# Sequence replacements in a minibinder against a Macrococcus group-specific protein

The target was the group-specific protein from Macrococcus.

Target sequence: MKYYIASSFLNKEIVNETIKQLDDKGFTNTYNWTLNNKASNETELKNIGQTEFEAVKKSEVLIVILPGGKGTHIEMGIALGCGIQVVIAYFDDDFININNSATFYYLDNVSHIKVTEENVAESLYNFIVESDKR

Starting binder sequence: SRRQRLKIAAGKLLRRLFFLMQQPSSDENRRQIAATRGQIAGVKAQMSGEDAATVQEMLQAVLRQLR

Modelled complex:
């Protein structure tokens, strides 16, 4: 299973830990943006953007760990446009409240799972494996 | 462990700060932001230097990427 994780930088530690655990279970991360240095010019921004764009397109599933900023939601839009399955993991109902969430969260190929700090990778793995058996 | 509980507490507060900064500006919103920042400082004060530095980096990212 090839996957990309989209999230806010504030979730950097959770994202990196989740990648380690999913890869240990035989998944393939398409790009780990948590290892990036800060971009300091337009050329570096372009190179990062191209890398992330191609990495999302190559994935079989996009994992969104909320909260996410502008970049996260752009990446979700790319995945949706390519027909890629999206799984949204959230810690708190406030992030997926119908009054505050994006309409795109409710498309047929978008799933929502509630997680804790302790079970993010296990919950994602189990959900994706069960969904893939269908 | 106490270390893991502190990291979880910091994570919850950072996510709450992110949420609050996405809300419309108001006196109540500004008060909640200030209170949440104070709680993050309190948790950070209980952490090891390395963990506190990580929380500070994440805090700066939230503050600089949001309105």
């Amino acid at each position: 299973m090839k996957y990309y994780i989209a999230s806010s930088f504030l979730n950097k530690e959770i994202v990196n830990e989740t990648i380690k655990q999913l890869d240990d279970k035989g998944f393939t991360n398409t790009y780990n943006w948590t290892l990036n240095n800060k971009a300091s010019n337009e050329t570096e921004l372009k190179n990062i953007g191209q890398t992330e764009f191609e990495a999302v397109k190559k994935s079989e599933v996009l994992i969104v760990i909320l909260p996410g900023g502008k970049g996260t939601h752009i990446e979700m839009g790319i995945a949706l446009g390519c027909g890629i399955q999206v799984v949204i993991a959230y810690f708190d109902d406030d992030f997926i409240n119908i009054n505050n969430s994006a309409t795109f969260y409710y498309l047929d190929n978008v799933s929502h799972i509630k997680v804790t700090e302790e079970n993010v990778a296990e919950s994602l793995y189990n959900f994706i494996v069960e969904s893939d058996k269908r | 462990s106490r270390r893991q509980r502190l990291k979880i507490a910091a994570g919850k507060l950072l996510r709450r700060l992110f949420f609050l900064m996405q809300q419309p500006s108001s006196d109540e919103n500004r008060r909640q932001i200030a209170a949440t920042r104070g709680q993050i400082a309190g948790v950070k004060a209980q952490m090891s230097g390395e963990d506190a530095a990580t929380v500070q980096e994440m805090l700066q990212a939230v503050l600089r990427q949001l309105r």

All structures and outcomes were computed rather than measured, with each change judged by how a structure prediction model rated the interface.

Step 1. The replacement M58E, in binder helix 3, gave a poorer predicted binder. M58 had lain against target L10 and E13, whereas the variant could not be placed reliably. Glutamate probably sacrificed nonpolar contact with L10 while bringing a like charge near E13. The starting design remained the parent sequence.

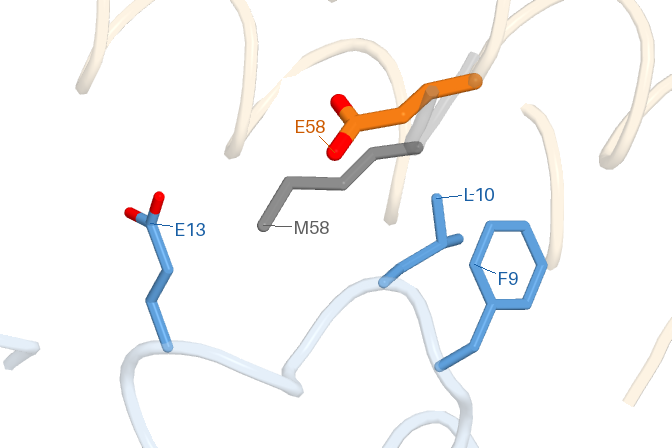
M58E is shown with target F9, L10 and E13, with the old side chain in gray, the new one in orange and target residues in blue. Each close-up shows one of several predicted models, with close polar atoms joined by dashes; the text follows the consensus of the predictions, so the two can differ.

Step 2. L66E, in the binder's C-terminal loop, was predicted to be tolerated but brought no gain and was not kept. The leucine had no consistent target contact, and the glutamate only grazed target S8 and F9, as might be expected of a peripheral position.

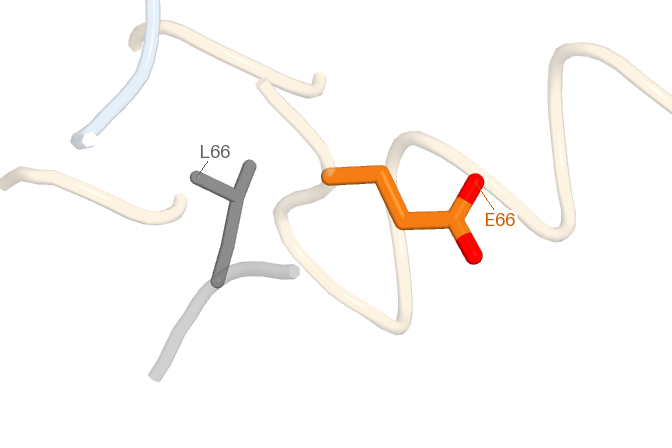
L66E is shown with the old binder laid onto the new pose and no target residue close enough to draw.

Step 3. With F19S, in helix 1, predicted affinity fell. The phenylalanine had rested on target D94 and F95, and no dependable binding mode emerged with serine. A small polar side chain presumably could not cover the surface occupied by the ring.

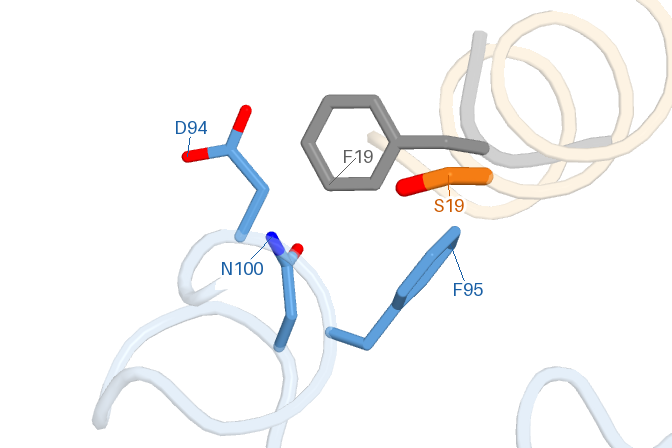
F19S is shown with target D94, F95 and N100.

Step 4. The neighboring replacement F18L was predicted to be damaging. F18 had fitted against target loop residues L10, P67 and G68, while the variant's placement was uncertain. Because leucine is also hydrophobic, the loss suggested that the ring's size or flat shape mattered.

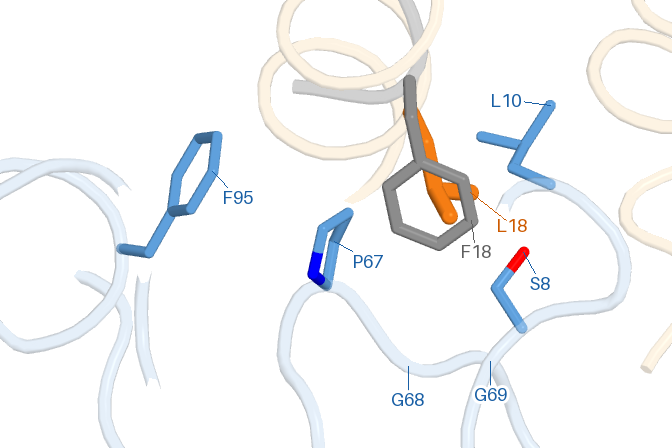
F18L is shown with target S8, L10, P67, G68, G69 and F95.

Step 5. V62L, in helix 3, lowered predicted affinity. Valine had touched target L10, and the leucine variant had no well-defined docked arrangement. The longer side chain may have crowded a space suited to valine.

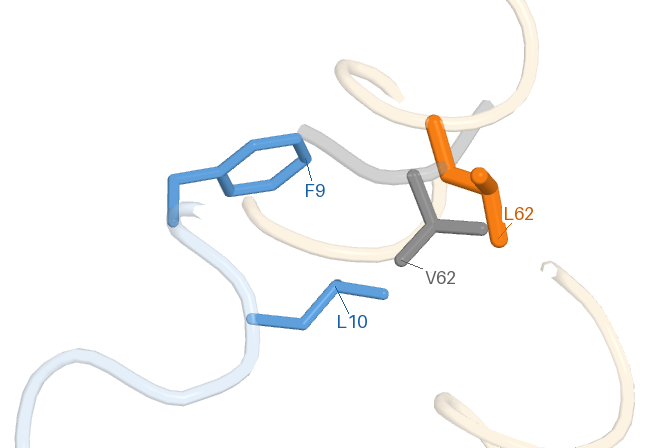
V62L is shown beside target F9 and L10.

Step 6. F18H produced a poorer predicted binder, which could not be positioned with confidence. Histidine retained a flat ring but offered a smaller, more polar one to target L10, P67 and G68. Together with F18L, this suggested a preference for a large, mostly nonpolar ring. The parent sequence was still unchanged.

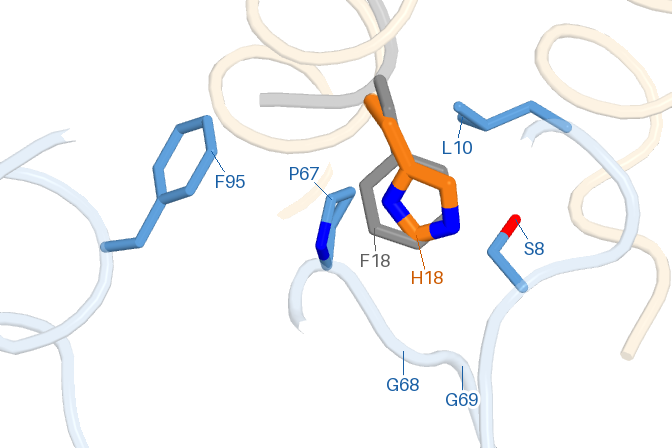
F18H is shown with target S8, L10, P67, G68, G69 and F95.

Step 7. M58R raised predicted affinity and entered the parent sequence. Where methionine had leaned on target L10 and E13, arginine donated a hydrogen bond to the L10 backbone, although binder I8 lost contact with target E117. The new bond and a positive charge near E13 plausibly explained why arginine fared better than either methionine or glutamate.

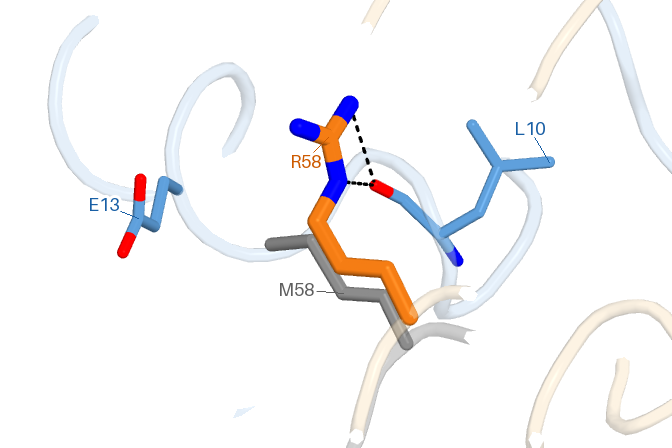
M58R is shown with target L10 and E13.

Step 8. T54S, in helix 3, was predicted to be advantageous and was carried forward. Threonine had simply abutted target E13, whereas serine formed a hydrogen bond with it, perhaps because losing the methyl group let the hydroxyl reorient. Binder I8 regained target E117, and binder R58 gained contacts with target F9 and K12. Contacts from binder F18 to target G68 and from binder R67 to target S8 were lost.

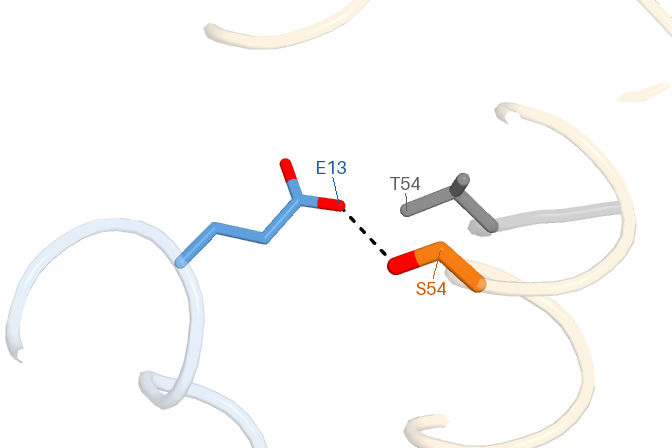
T54S is shown beside target E13.

Step 9. G49P, in helix 3, left predicted affinity essentially unchanged and was not adopted. Neither residue engaged the target consistently. Proline often disrupts helices, but no penalty was apparent here.

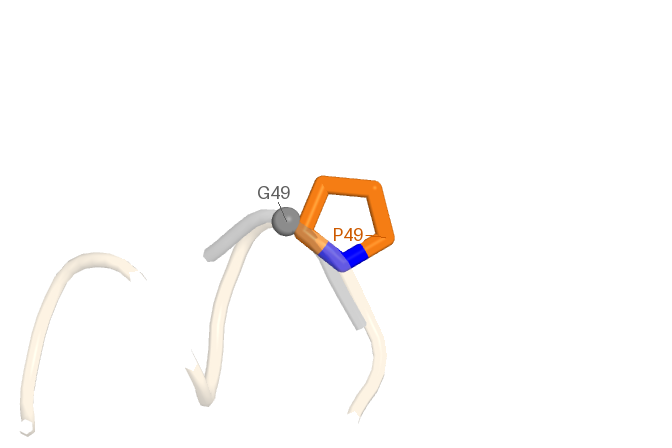
G49P is shown with no target residue near enough to draw.

Step 10. L14R, in helix 1, gave a much poorer predicted binder and was discarded. The leucine had met target L10, and no reliable complex was obtained with arginine. A long, charged side chain was probably ill suited to this hydrophobic contact between two leucines.

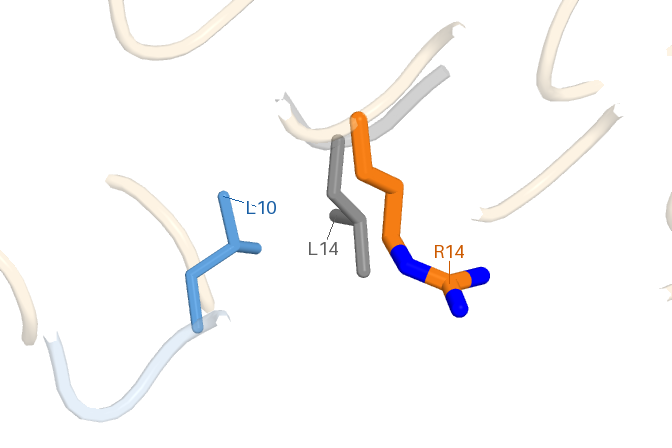
L14R is shown beside target L10.

Step 11. G11Q in helix 1 and L59V in helix 3 together yielded a better predicted binder, which became the parent sequence. Glycine had only brushed target E117, whereas glutamine reached target I14 and formed hydrogen bonds with target N11 and the L10 backbone. Binder position 59 had no persistent target contact before or after. Salt bridges also formed from binder K7 to target E13 and from binder R15 to target D92. The glutamine amide, which can both donate and accept hydrogen bonds, offered a plausible explanation, but neither replacement was tested alone.

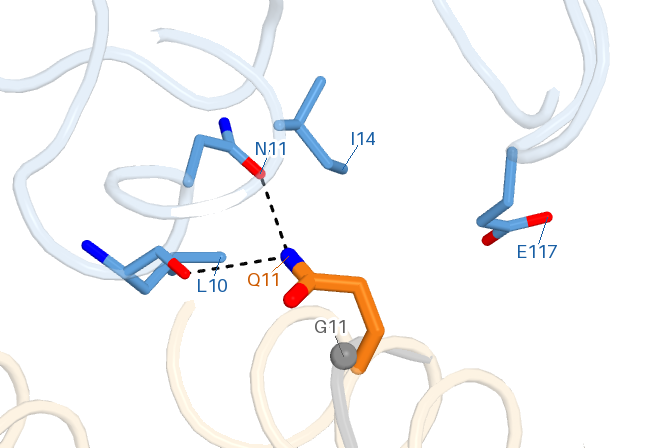
G11Q is shown with target L10, N11, I14 and E117.

Step 12. After R15G, in helix 1, predicted affinity fell sharply, and the parent sequence was retained. Arginine had lain against target P67, F91 and F95 while forming salt bridges with D92 and E117. Glycine made only marginal contact with target L10, P67 and F95, and binder Q11 lost its bond to the L10 backbone. Removing both packing and charge pairing probably caused the drop, and glycine may also have loosened the helix.

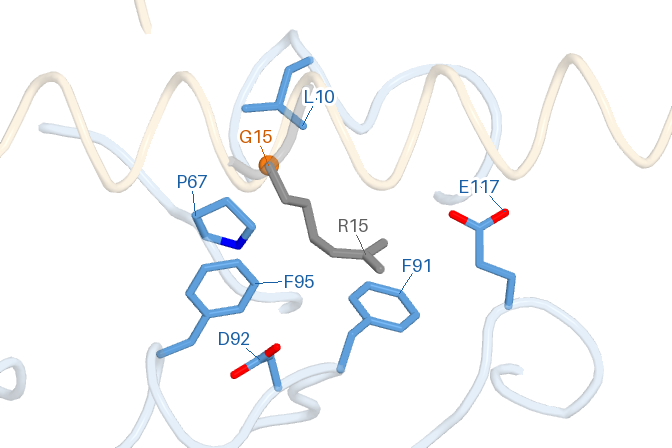
R15G is shown with target L10, P67, F91, D92, F95 and E117.

Step 13. The combination of S54T and R58L was predicted to be damaging and was set aside. Threonine scarcely reached target E13, to which serine had been hydrogen-bonded. Leucine preserved contact with target F9 and L10 but lacked arginine's backbone hydrogen bond and its salt bridge to E13. Binder Q11 also lost target N11 and I14, and binder L14 lost target L10, although a backbone hydrogen bond appeared between binder R67 and target G69. The depleted polar network may have been responsible, but the two replacements' effects could not be separated.

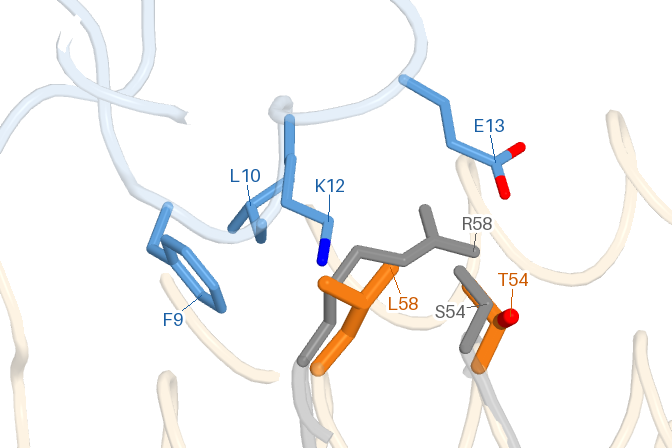
R58L and S54T are shown with target F9, L10, K12 and E13.

Step 14. F18Y was predicted to be tolerated, without an advantage, so F18 stayed. Tyrosine maintained contact with target L10 and P67 and added a hydrogen bond to the G68 backbone. Binder I8 and K12 gained contacts with target E118 and E117, respectively, while binder L14 lost target L10 and binder R15 lost its bridge to target D92. These changes may have offset one another, and the result fitted a preference for a large aromatic ring.

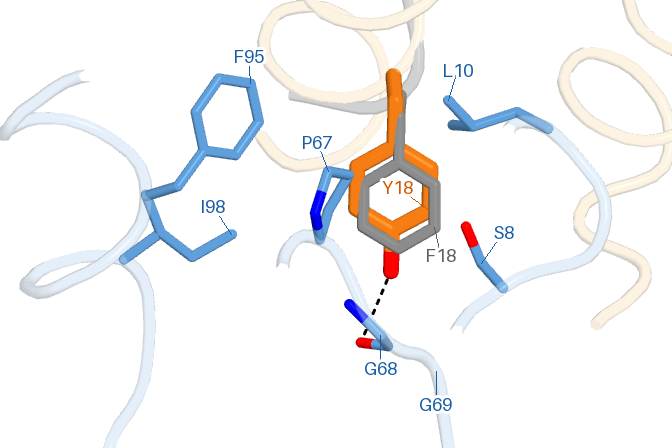
F18Y is shown with target S8, L10, P67, G68, G69, F95 and I98.

Step 15. R58E caused a steep fall in predicted affinity and was rejected. Arginine had contacted target F9, bonded to the L10 backbone and paired with E13, whereas the variant had no trustworthy placement. Glutamate cannot donate that hydrogen bond and was probably repelled by E13, consistent with step 1.

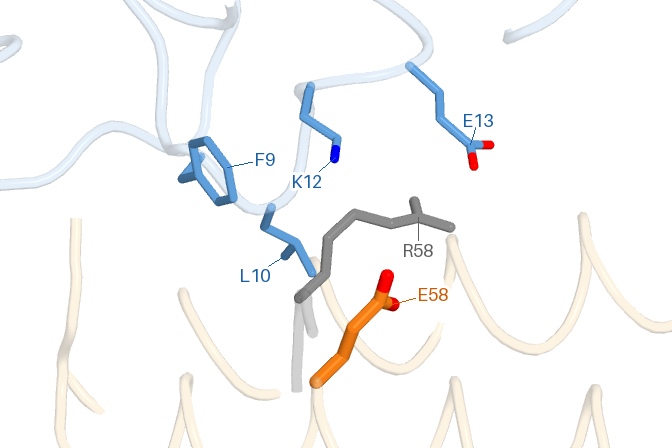
R58E is shown with target F9, L10, K12 and E13.

Step 16. Q11R combined with R58L gave a poorer predicted binder, and neither was kept. Binder R11 still touched target I14 but exchanged glutamine's hydrogen bonds for salt bridges with target E13 and E117. Binder L58 again retained only nonpolar contacts with target F9 and L10. Binder L14, R15 and S54 lost their interactions with target L10, D92 and E13, respectively. The new charge pairs apparently did not compensate, although the loss could not be assigned to either replacement alone.

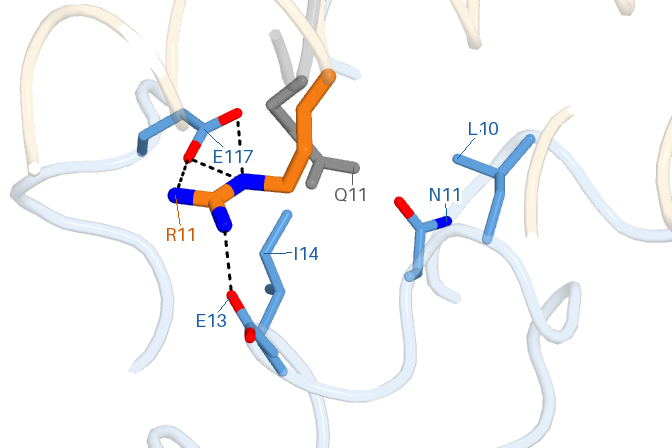
Q11R is shown with target L10, N11, E13, I14 and E117.

Step 17. I8V, in helix 1, together with R58E was predicted to be severely damaging, and the parent sequence stood. I8 had rested on target E117 and R58 had engaged target F9, L10 and E13, but the variant's binding mode was unresolved. R58E alone had caused a large loss, so little could be inferred about I8V.

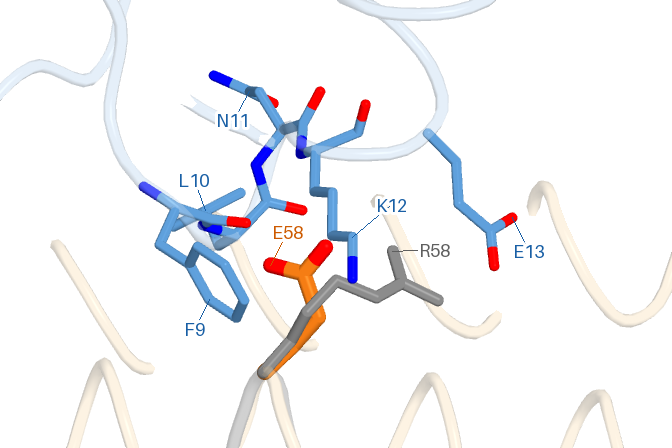
R58E is shown with target F9, L10, N11, K12 and E13, with the variant laid onto the earlier design's pose.

The best design overall arose in step 11 and carried G11Q, T54S, M58R and L59V. It was a far better predicted binder than the starting design, and its interface was modelled with confidence.

Final binder sequence: SRRQRLKIAAQKLLRRLFFLMQQPSSDENRRQIAATRGQIAGVKAQMSGEDAASVQERVQAVLRQLR

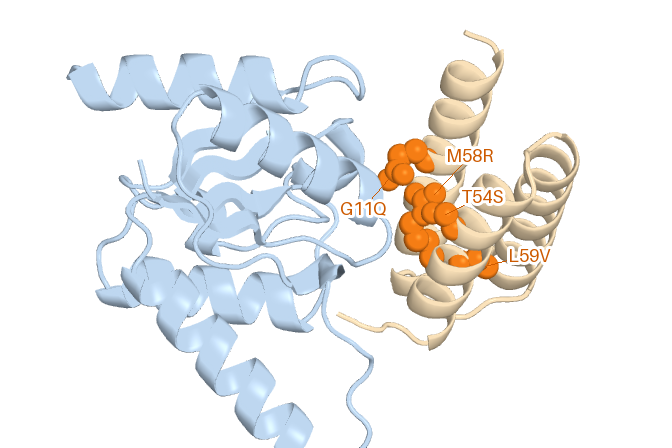
The whole final complex is shown with the target in pale blue, the binder in pale orange and side chains that differ from the start as orange spheres.

Overall, the predictions favored a binder that surrounded target L10 with nonpolar side chains and hydrogen-bonded to its backbone. Binder L14, F18 and the compact V62 provided the nonpolar surface, with tyrosine tolerated at position 18, while the ring of F19 covered target D94 and F95. Arginine was favored at binder positions 15 and 58, where it combined packing with salt bridges to target D92 and E117, and to E13, respectively. A small hydroxyl side chain suited position 54 opposite target E13. Glutamine at position 11 added hydrogen bonds, although its benefit was seen only alongside L59V. The predictions argued against arginine at binder position 14, glycine at 15, leucine or histidine at 18, serine at 19 and leucine at 62. At position 58, both combinations containing leucine were disfavored, as was every variant that placed glutamate there, near target E13.